Substitutions at a Helical Interface on an Acylphosphatase

The target was an acylphosphatase from Planctomycetota, a member of a family of small enzymes that hydrolyse acyl phosphates. The binder was a minibinder of 82 residues with three helices. The two sequences were as follows.

Target: MVNSKLEKTAKHIIFIGRVQGIGFRFTALNIANRCQLTGLVRNLSDGSVEMIANGYPDDIDDCVRDIKESFAGYIRETRIEEITPKTEYKDFKITF

Starting binder: SNISPKDLKEVKRKIKEYQKLVEAVENGKIRDLEEIDMLIGKIALLLLFALKKGAPQKYIEIVKDLRERAIKSYDETKAEQQ

Predicted starting complex, target first:
């Protein structure tokens, strides 16, 4: 039995492509809330979108999958790195 | 289409609301890029809802058109502000 699947983790995610100016952050916020995640999503100056997601690994995976399906054809690359959370997130927010 | 009457009423209501907002963006009454970006996100969520609930294809096409028009307006507004 793998009890580690019941432990929360955090992921740092970069979405690359035509991902700004298409409603990405508001859509990601809504999906992340449905997946019971905390963290943030924001536009980066290089045109990418950064997401920090804290929650159960399967919930984070579901969220990323739903985002990719919602924006099929706009996302060229998704980079994901597991991280240790540096702050406790109470909710999921769009930040600037 | 297997959408419930309650869900179809909600789809129709949001279509009316978002049509007015997209027209306001197209007419230059809404020019804040963050507001337009948020509107595009709301329309994208309505499209997802309508698809998952089995809305008739004619409503799916209307929502897709709203999304495309809003994205075009975002691009045009951004270009004017550069």
């Amino acid at each position: 039995m793998v009890n580690s699947k019941l432990e929360k983790t955090a992921k740092h995610i970069i979405f690359i492509g035509r991902v700004q100016g298409i409603g990405f952050r508001f859509t990601a916020l809504n999906i992340a809330n449905r997946c019971q995640l905390t963290g943030l999503v924001r536009n980066l100056s290089d045109g990418s979108v950064e997401m920090i997601a804290n929650g159960y690994p399967d919930d984070i995976d579901d969220c990323v999958r739903d985002i990719k399906e919602s924006f099929a054809g706009y996302i060229r690359e998704t980079r994901i790195e597991e991280i240790t959370p540096k702050t406790e997130y109470k909710d999921f927010k769009i930040t600037f | 289409s297997n959408i419930s009457p309650k869900d179809l009423k909600e789809v129709k209501r949001k279509i009316k609301e978002y049509q007015k907002l997209v027209e306001a963006v197209e007419n230059g009454k809404i020019r804040d890029l963050e507001e337009i970006d948020m509107l595009i996100g709301k329309i994208a969520l309505l499209l997802l809802f309508a698809l998952k609930k089995g809305a008739p294809q004619k409503y799916i096409e209307i929502v897709k058109d709203l999304r495309e028009r809003a994205i075009k307006s975002y691009d045009e507004t951004k270009a004017e502000q550069q």

Helices 2 and 3 of the binder faced a target surface made of the loop residues R18 and G21 to G23, the helix running from F24 to R34, and a second helix around D66 to F71. On binder helix 2, M38, K42 and L45 lay against target F26, with L45 also reaching T27 and N30. I40 covered I22 and G23. E34 and D37 both formed salt bridges with target R25, and D37 also hydrogen-bonded to the backbone of I22 and G23. On binder helix 3, I71 rested on I22, Y74 sat against G21, and D75 formed a salt bridge with R18.

Structures and binding changes alike were computed by a model that scores predicted interfaces; nothing was measured, and whether any of these designs really binds is unknown. Each step altered the best design so far, called the baseline, and a variant replaced it only if it was predicted to be better.

After E34Q and I71N together, the binder was predicted to bind more loosely, so the baseline stayed as it was. On helix 2, E34 had paired with target R25, and the neutral Q34 held no lasting contact. On helix 3, I71 had covered target I22, whereas N71 hydrogen-bonded to target Y74 instead. A likely reason is the loss of both a charge pair and a nonpolar contact, though the step cannot divide the cost between them.

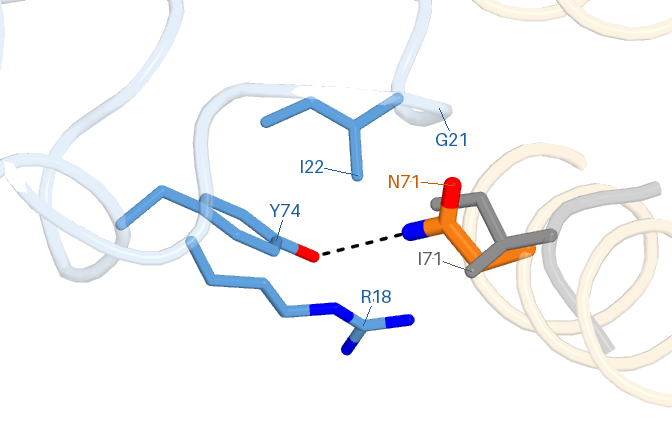
Close-up of I71N near target R18, G21, I22 and Y74, with the old side chain gray, the new one orange and the target's residues blue. In every panel, a dashed line is a polar contact in that particular model; only those that persist from model to model count as bonds in the text.

L21K and G41A, computed together against the baseline, came out strongly negative for binding, and neither was kept. Position 21, on helix 1, touched nothing on the target before or after. G41, in the middle of helix 2, had made only slight contact with target G23, F26 and T27. A41 pressed against all three, and its backbone hydrogen-bonded to T27. These added contacts do not explain the large predicted loss; the extra methyl group may have crowded a tight spot.

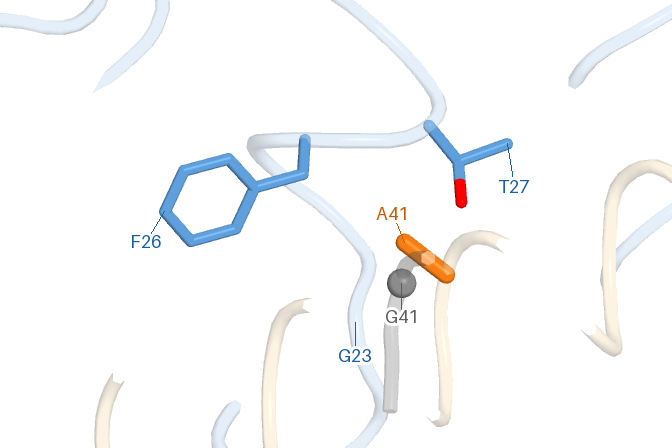
Close-up of G41A beside target G23, F26 and T27.

Predicted affinity for the variant carrying E34D and L45F went down, and the baseline did not change. D34 kept the salt bridge with target R25 and also touched F96. At position 45, on helix 2, leucine had covered F26, T27 and N30, while the bulkier phenylalanine met only F26 and N30. The ring may have fitted this patch less well than leucine, but the two substitutions were not separated.

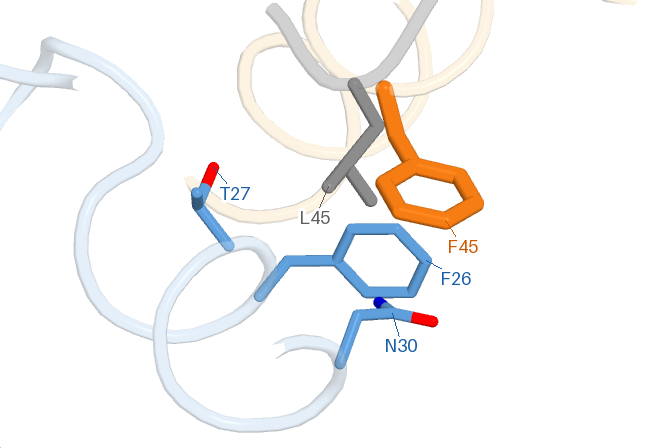
Close-up of L45F against target F26, T27 and N30.

After D75I, the binder was expected to bind more loosely, and D75 was retained. This helix 3 residue had formed a salt bridge with target R18. Isoleucine carries no charge and made no lasting contact with the target. With only one residue altered, the lost charge pair is the natural explanation.

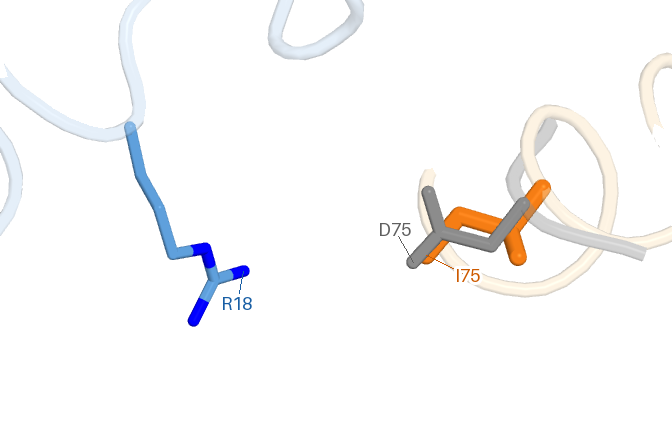
Close-up of D75I facing target R18.

D37Y and R67N, computed together against the baseline, were strongly negative for binding, so both were dropped. On helix 2, D37 had paired with R25 and hydrogen-bonded to the backbone of I22 and G23. Y37 lay against G21 and G23 and hydrogen-bonded to R25 and to the backbone of F24 and R25. On helix 3, R67 had only grazed the target, and N67 did not hold on to it at all. E34 also lost its salt bridge with R25. Fewer charge pairs may have mattered, but the share of each substitution is unknown.

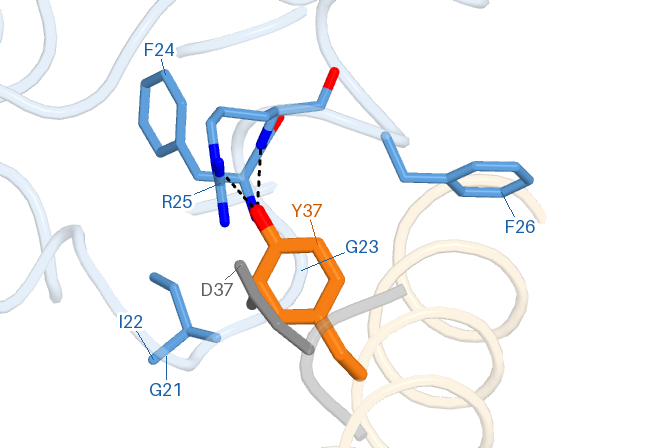
Close-up of D37Y among target G21, I22, G23, F24, R25 and F26.

Predicted affinity for the I71R variant went down by a large margin, leaving the baseline in place. R71 still lay against target I22 and gained a hydrogen bond to the backbone of G21. It also brought a positive charge close to target R18, which is positive too. Repulsion between the two is a plausible reason that the added hydrogen bond did not help.

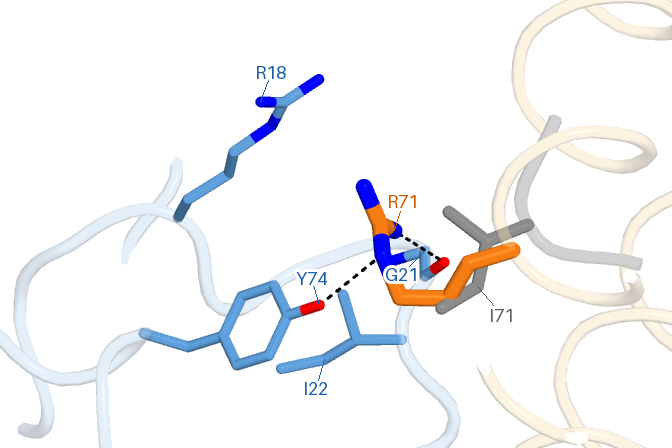
Close-up of I71R near target R18, G21, I22 and Y74.

After E34N and D75V together, the binder was predicted to bind much more loosely, and the baseline was kept. E34 had paired with target R25 and D75 with target R18; neither N34 nor V75 made a lasting contact. Two charge pairs disappeared at once, which fits the large predicted loss. D75I had already been unfavorable alone, but the contribution of E34N remains unresolved.

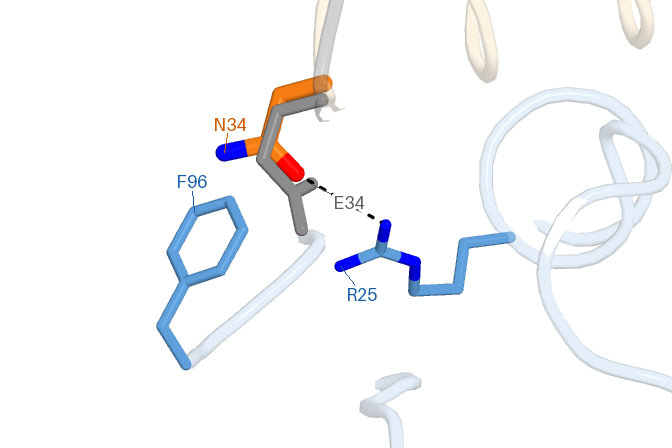
Close-up of E34N near target R25 and F96.

I40A, computed against the baseline, was flat for binding, and isoleucine was retained. I40, on helix 2, had covered target I22 and G23. The smaller alanine still touched I22 but not G23, while D37 moved into contact with G21. That new contact may have offset the lost one.

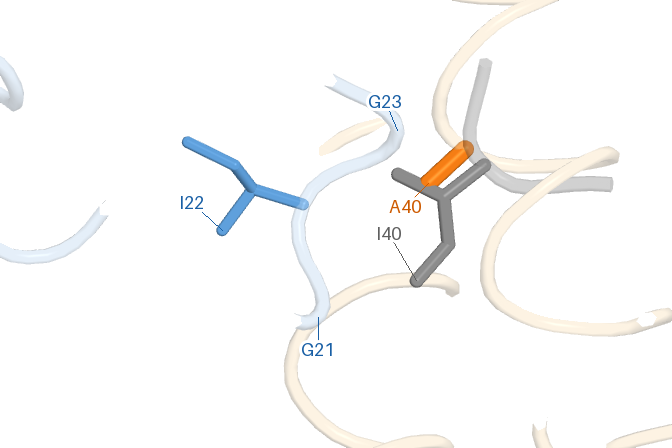
Close-up of I40A beside target G21, I22 and G23.

Predicted affinity for the variant carrying K42M and A44G stayed about the same, so neither substitution was adopted. On helix 2, K42 had lain against target F26, and M42 lost that contact. A44 had only brushed T27, and G44 no longer did so. D37 again gained contact with G21, which may have compensated. Because the two were made together, opposing effects could also be hidden.

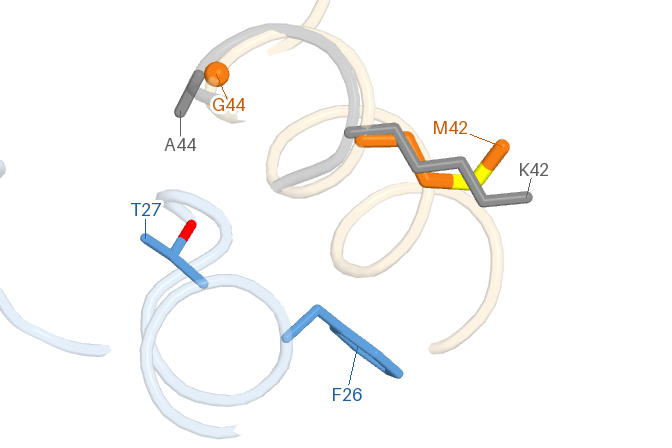
Close-up of K42M and A44G near target F26 and T27.

After G41A alone, the binder was expected to bind much more loosely, and G41 stayed. The alanine lay more firmly against target G23 and F26 than glycine had, yet the prediction fell steeply. More contact was evidently not enough here; crowding by the added methyl group is a reasonable inference. The result also shows that G41A needs no partner to produce a large predicted loss.

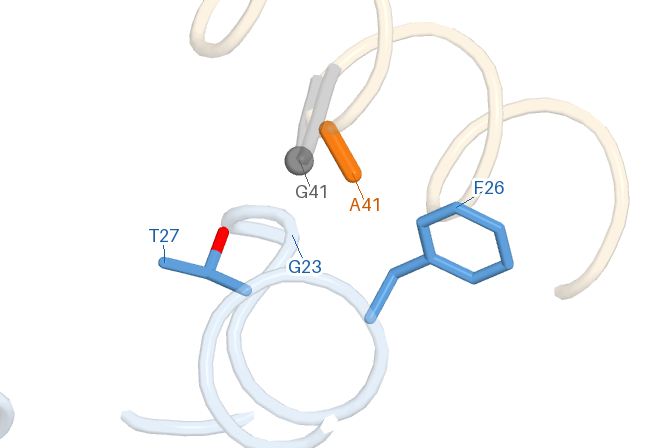
Close-up of G41A on its own beside target G23, F26 and T27.

I40F, computed against the baseline, was strongly negative for binding and was not carried forward. The phenylalanine kept I22, gave up G23, and reached target F71 and Y74. D37 gained contact with G21 and a backbone-to-backbone hydrogen bond with G23, and L51 came to rest on E69. The contacts alone do not account for the loss, though a large ring may simply have been too bulky for this position.

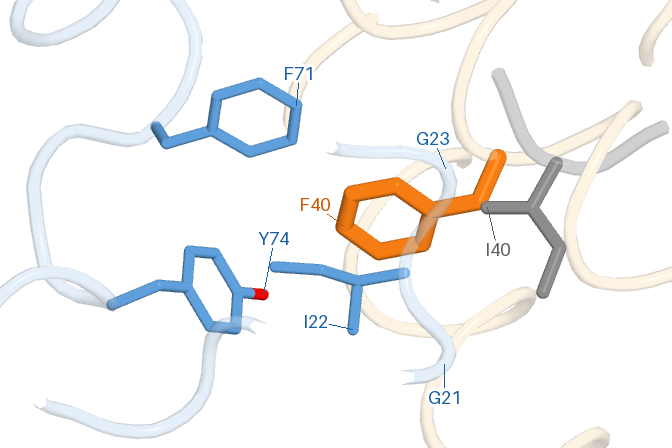
Close-up of I40F near target G21, I22, G23, F71 and Y74.

Predicted affinity for the L45A variant went down, and leucine was kept. L45 had covered target F26, T27 and N30, while the short alanine only skimmed F26 and N30. D37 gained contact with G21, but this did not make up the difference. Lost nonpolar contact is the likely cause.

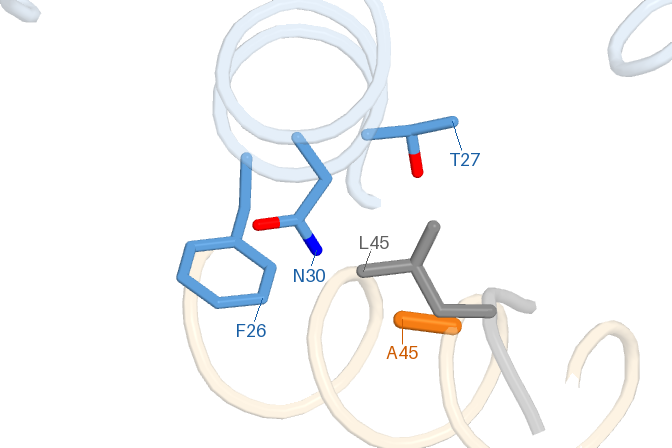
Close-up of L45A against target F26, T27 and N30.

After D37W and M38L together, the binder was predicted to bind more tightly, and this variant became the new baseline. D37 had relied on a salt bridge with R25 and hydrogen bonds to the loop backbone. W37 instead spread across target G21, G23, R25 and F26, and L38 covered F26 as methionine had. Elsewhere, A44 gained a backbone hydrogen bond to S70, and L48 and L51 gained contact with E69. E34 lost its salt bridge with R25, and I40 lost G23. The broad aromatic surface of W37 may have helped, but the step does not separate it from M38L.

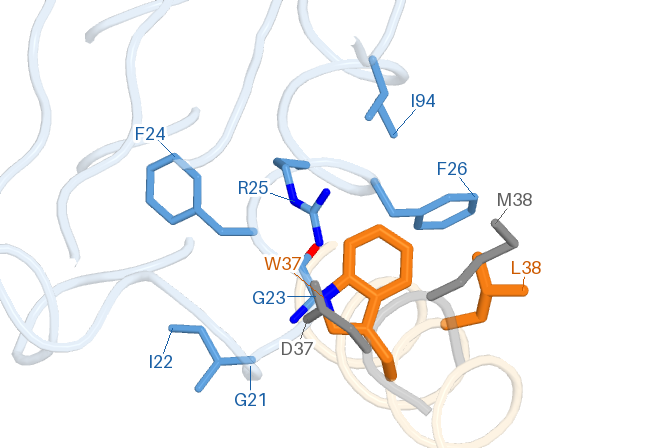
Close-up of D37W and M38L among target G21, I22, G23, F24, R25, F26 and I94.

G41H and K42W, computed together against the new baseline, were strongly negative for binding, and both were discarded. In the baseline, the backbone of G41 hydrogen-bonded to target T27, and K42 lay against F26. The model could not place the variant reliably, so its contacts cannot be read. Two much larger side chains next to each other may have disturbed the fit.

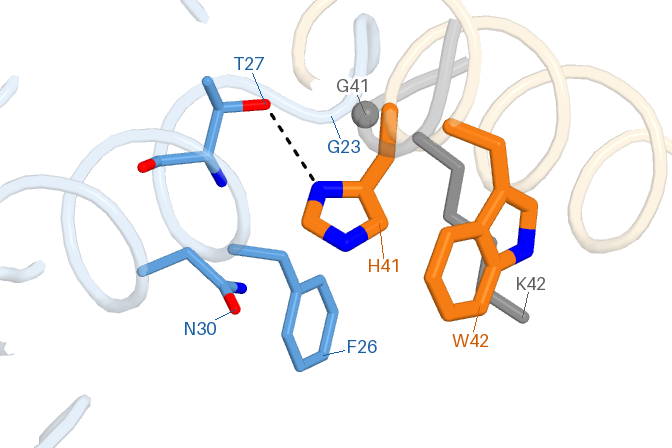
Close-up of G41H and K42W near target G23, F26, T27 and N30.

Predicted affinity for the I71V variant went down by a large margin, and the baseline kept its isoleucine. I71 now covered both I22 and Y74 of the target, and V71 touched the same two residues. A44 lost its backbone hydrogen bond to S70. Valine is slightly smaller and may fill the site less fully, but the contacts do not explain so large a change.

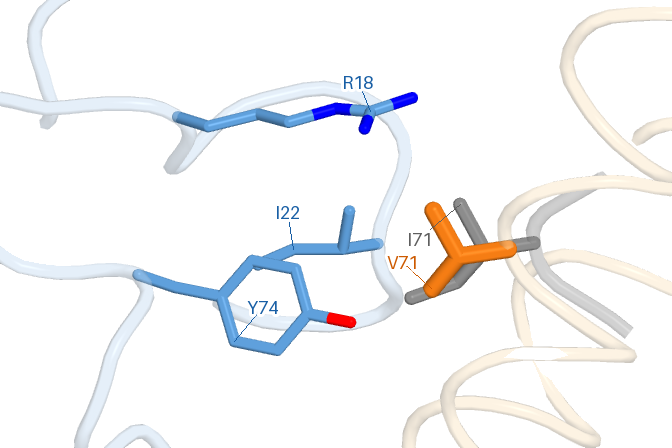
Close-up of I71V near target R18, I22 and Y74.

After W37L and I71G together, the binder was expected to bind much more loosely, so neither entered the baseline. W37 had covered G21, G23, R25 and F26, and I71 had covered I22 and target Y74. No dependable placement was predicted for the variant. Both changes removed nonpolar bulk, a plausible cause, but their effects cannot be told apart.

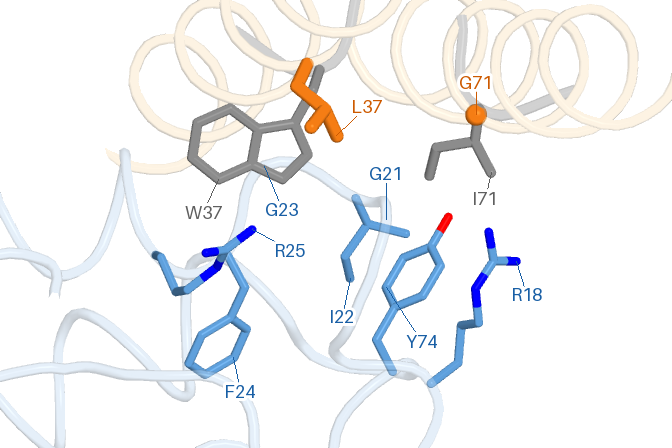
W37L and I71G laid onto the earlier design's pose, with target R18, G21, I22, G23, F24, R25 and Y74.

K52R and R67I, computed together against the baseline, were strongly negative for binding, and both were rejected. K52, on helix 2, had formed a salt bridge with target D66. R67, on helix 3, had hydrogen-bonded to the backbone of S70 and lain against target Y74. The variant's position was again too uncertain to read. Isoleucine cannot make a side-chain hydrogen bond, which may have contributed, while the part played by K52R is unknown.

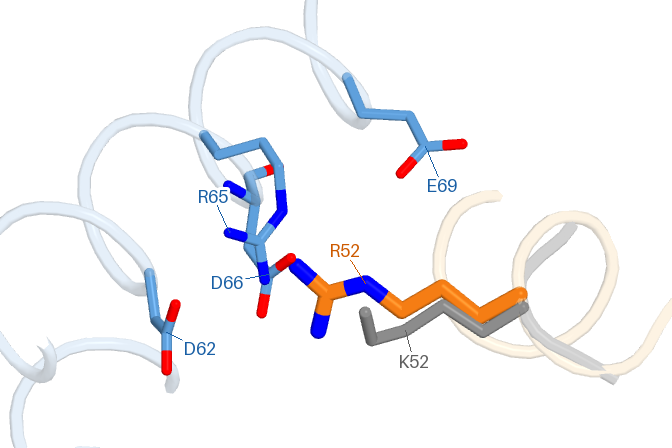
K52R laid onto the earlier design's pose, with target D62, R65, D66 and E69.

Predicted affinity for the R67Q variant went up, and it became the new baseline. Q67 kept both of arginine's contacts, the hydrogen bond to the backbone of S70 and the packing against target Y74. Meanwhile A44 lost its backbone hydrogen bond to S70, and L48 and L51 lost E69. The contacts therefore do not explain the gain; they show only that the neutral glutamine could do arginine's local work.

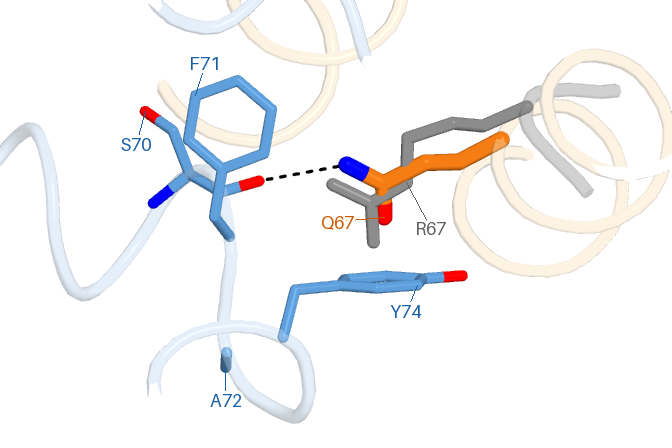
Close-up of R67Q near target S70, F71, A72 and Y74.

After W37Y and I40F together, the binder was predicted to bind much more loosely, and the baseline was left unchanged. Y37 kept only G21 of the four residues that W37 had covered. F40 touched G21, I22 and G23, where I40 had met only I22. The G41 backbone hydrogen bond to T27 was lost, as were the contacts of K42 with F26 and binder Y74 with G21. The reduced reach of tyrosine is one possible reason; I40F had also been unfavorable alone in the earlier baseline.

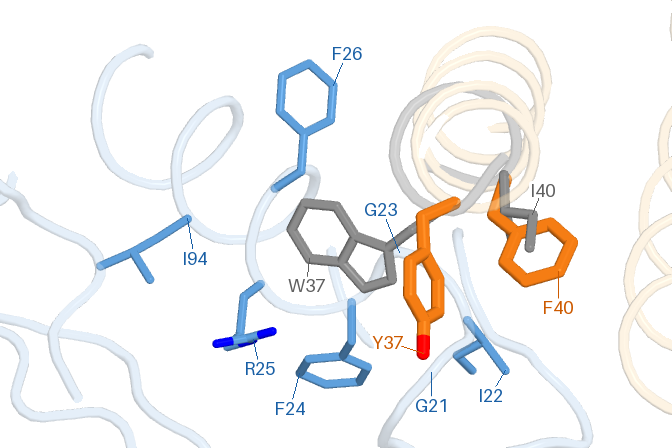
Close-up of W37Y and I40F among target G21, I22, G23, F24, R25, F26 and I94.

The overall best design was thus the one carrying D37W, M38L and R67Q, predicted to bind far better than the starting design.

Final binder: SNISPKDLKEVKRKIKEYQKLVEAVENGKIRDLEEIWLLIGKIALLLLFALKKGAPQKYIEIVKDLQERAIKSYDETKAEQQ

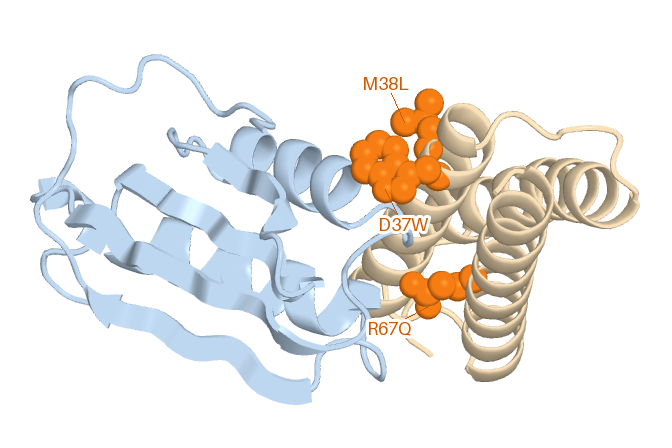
The whole final complex, with the target pale blue, the binder pale orange and the side chains that differ from the start shown as orange spheres.

Taken together, the predictions favor a binder that lays a largely nonpolar face of helix 2 across target F26 and its neighbors. Leucine suits position 45: alanine was worse alone, and phenylalanine was worse alongside E34D. Tryptophan at 37 and leucine at 38 came as a favorable pair, so their separate merits are unknown. Tyrosine and leucine at 37 appeared only in unfavorable combinations. Position 40 tolerated alanine but not phenylalanine, which argues for a side chain of modest size.

Glycine is favored at 41, where even alanine brought a large predicted loss. On helix 3, isoleucine is favored at 71: arginine and valine were each much worse alone, and asparagine and glycine appeared only in unfavorable pairs. An acid at 75 suits target R18, and a positive charge near that arginine is best avoided. Glutamine at 67 is favored over arginine, although the contacts do not show why.

Other positions remain less certain. K52 pairs with target D66, but its replacement was never tested alone. Changes at E34 always came with others, and the better designs did without its salt bridge to R25. K42 may be replaceable, since K42M with A44G was flat. Above all, added contacts did not reliably bring a better prediction: fit, size and charge have to agree with the surface as well.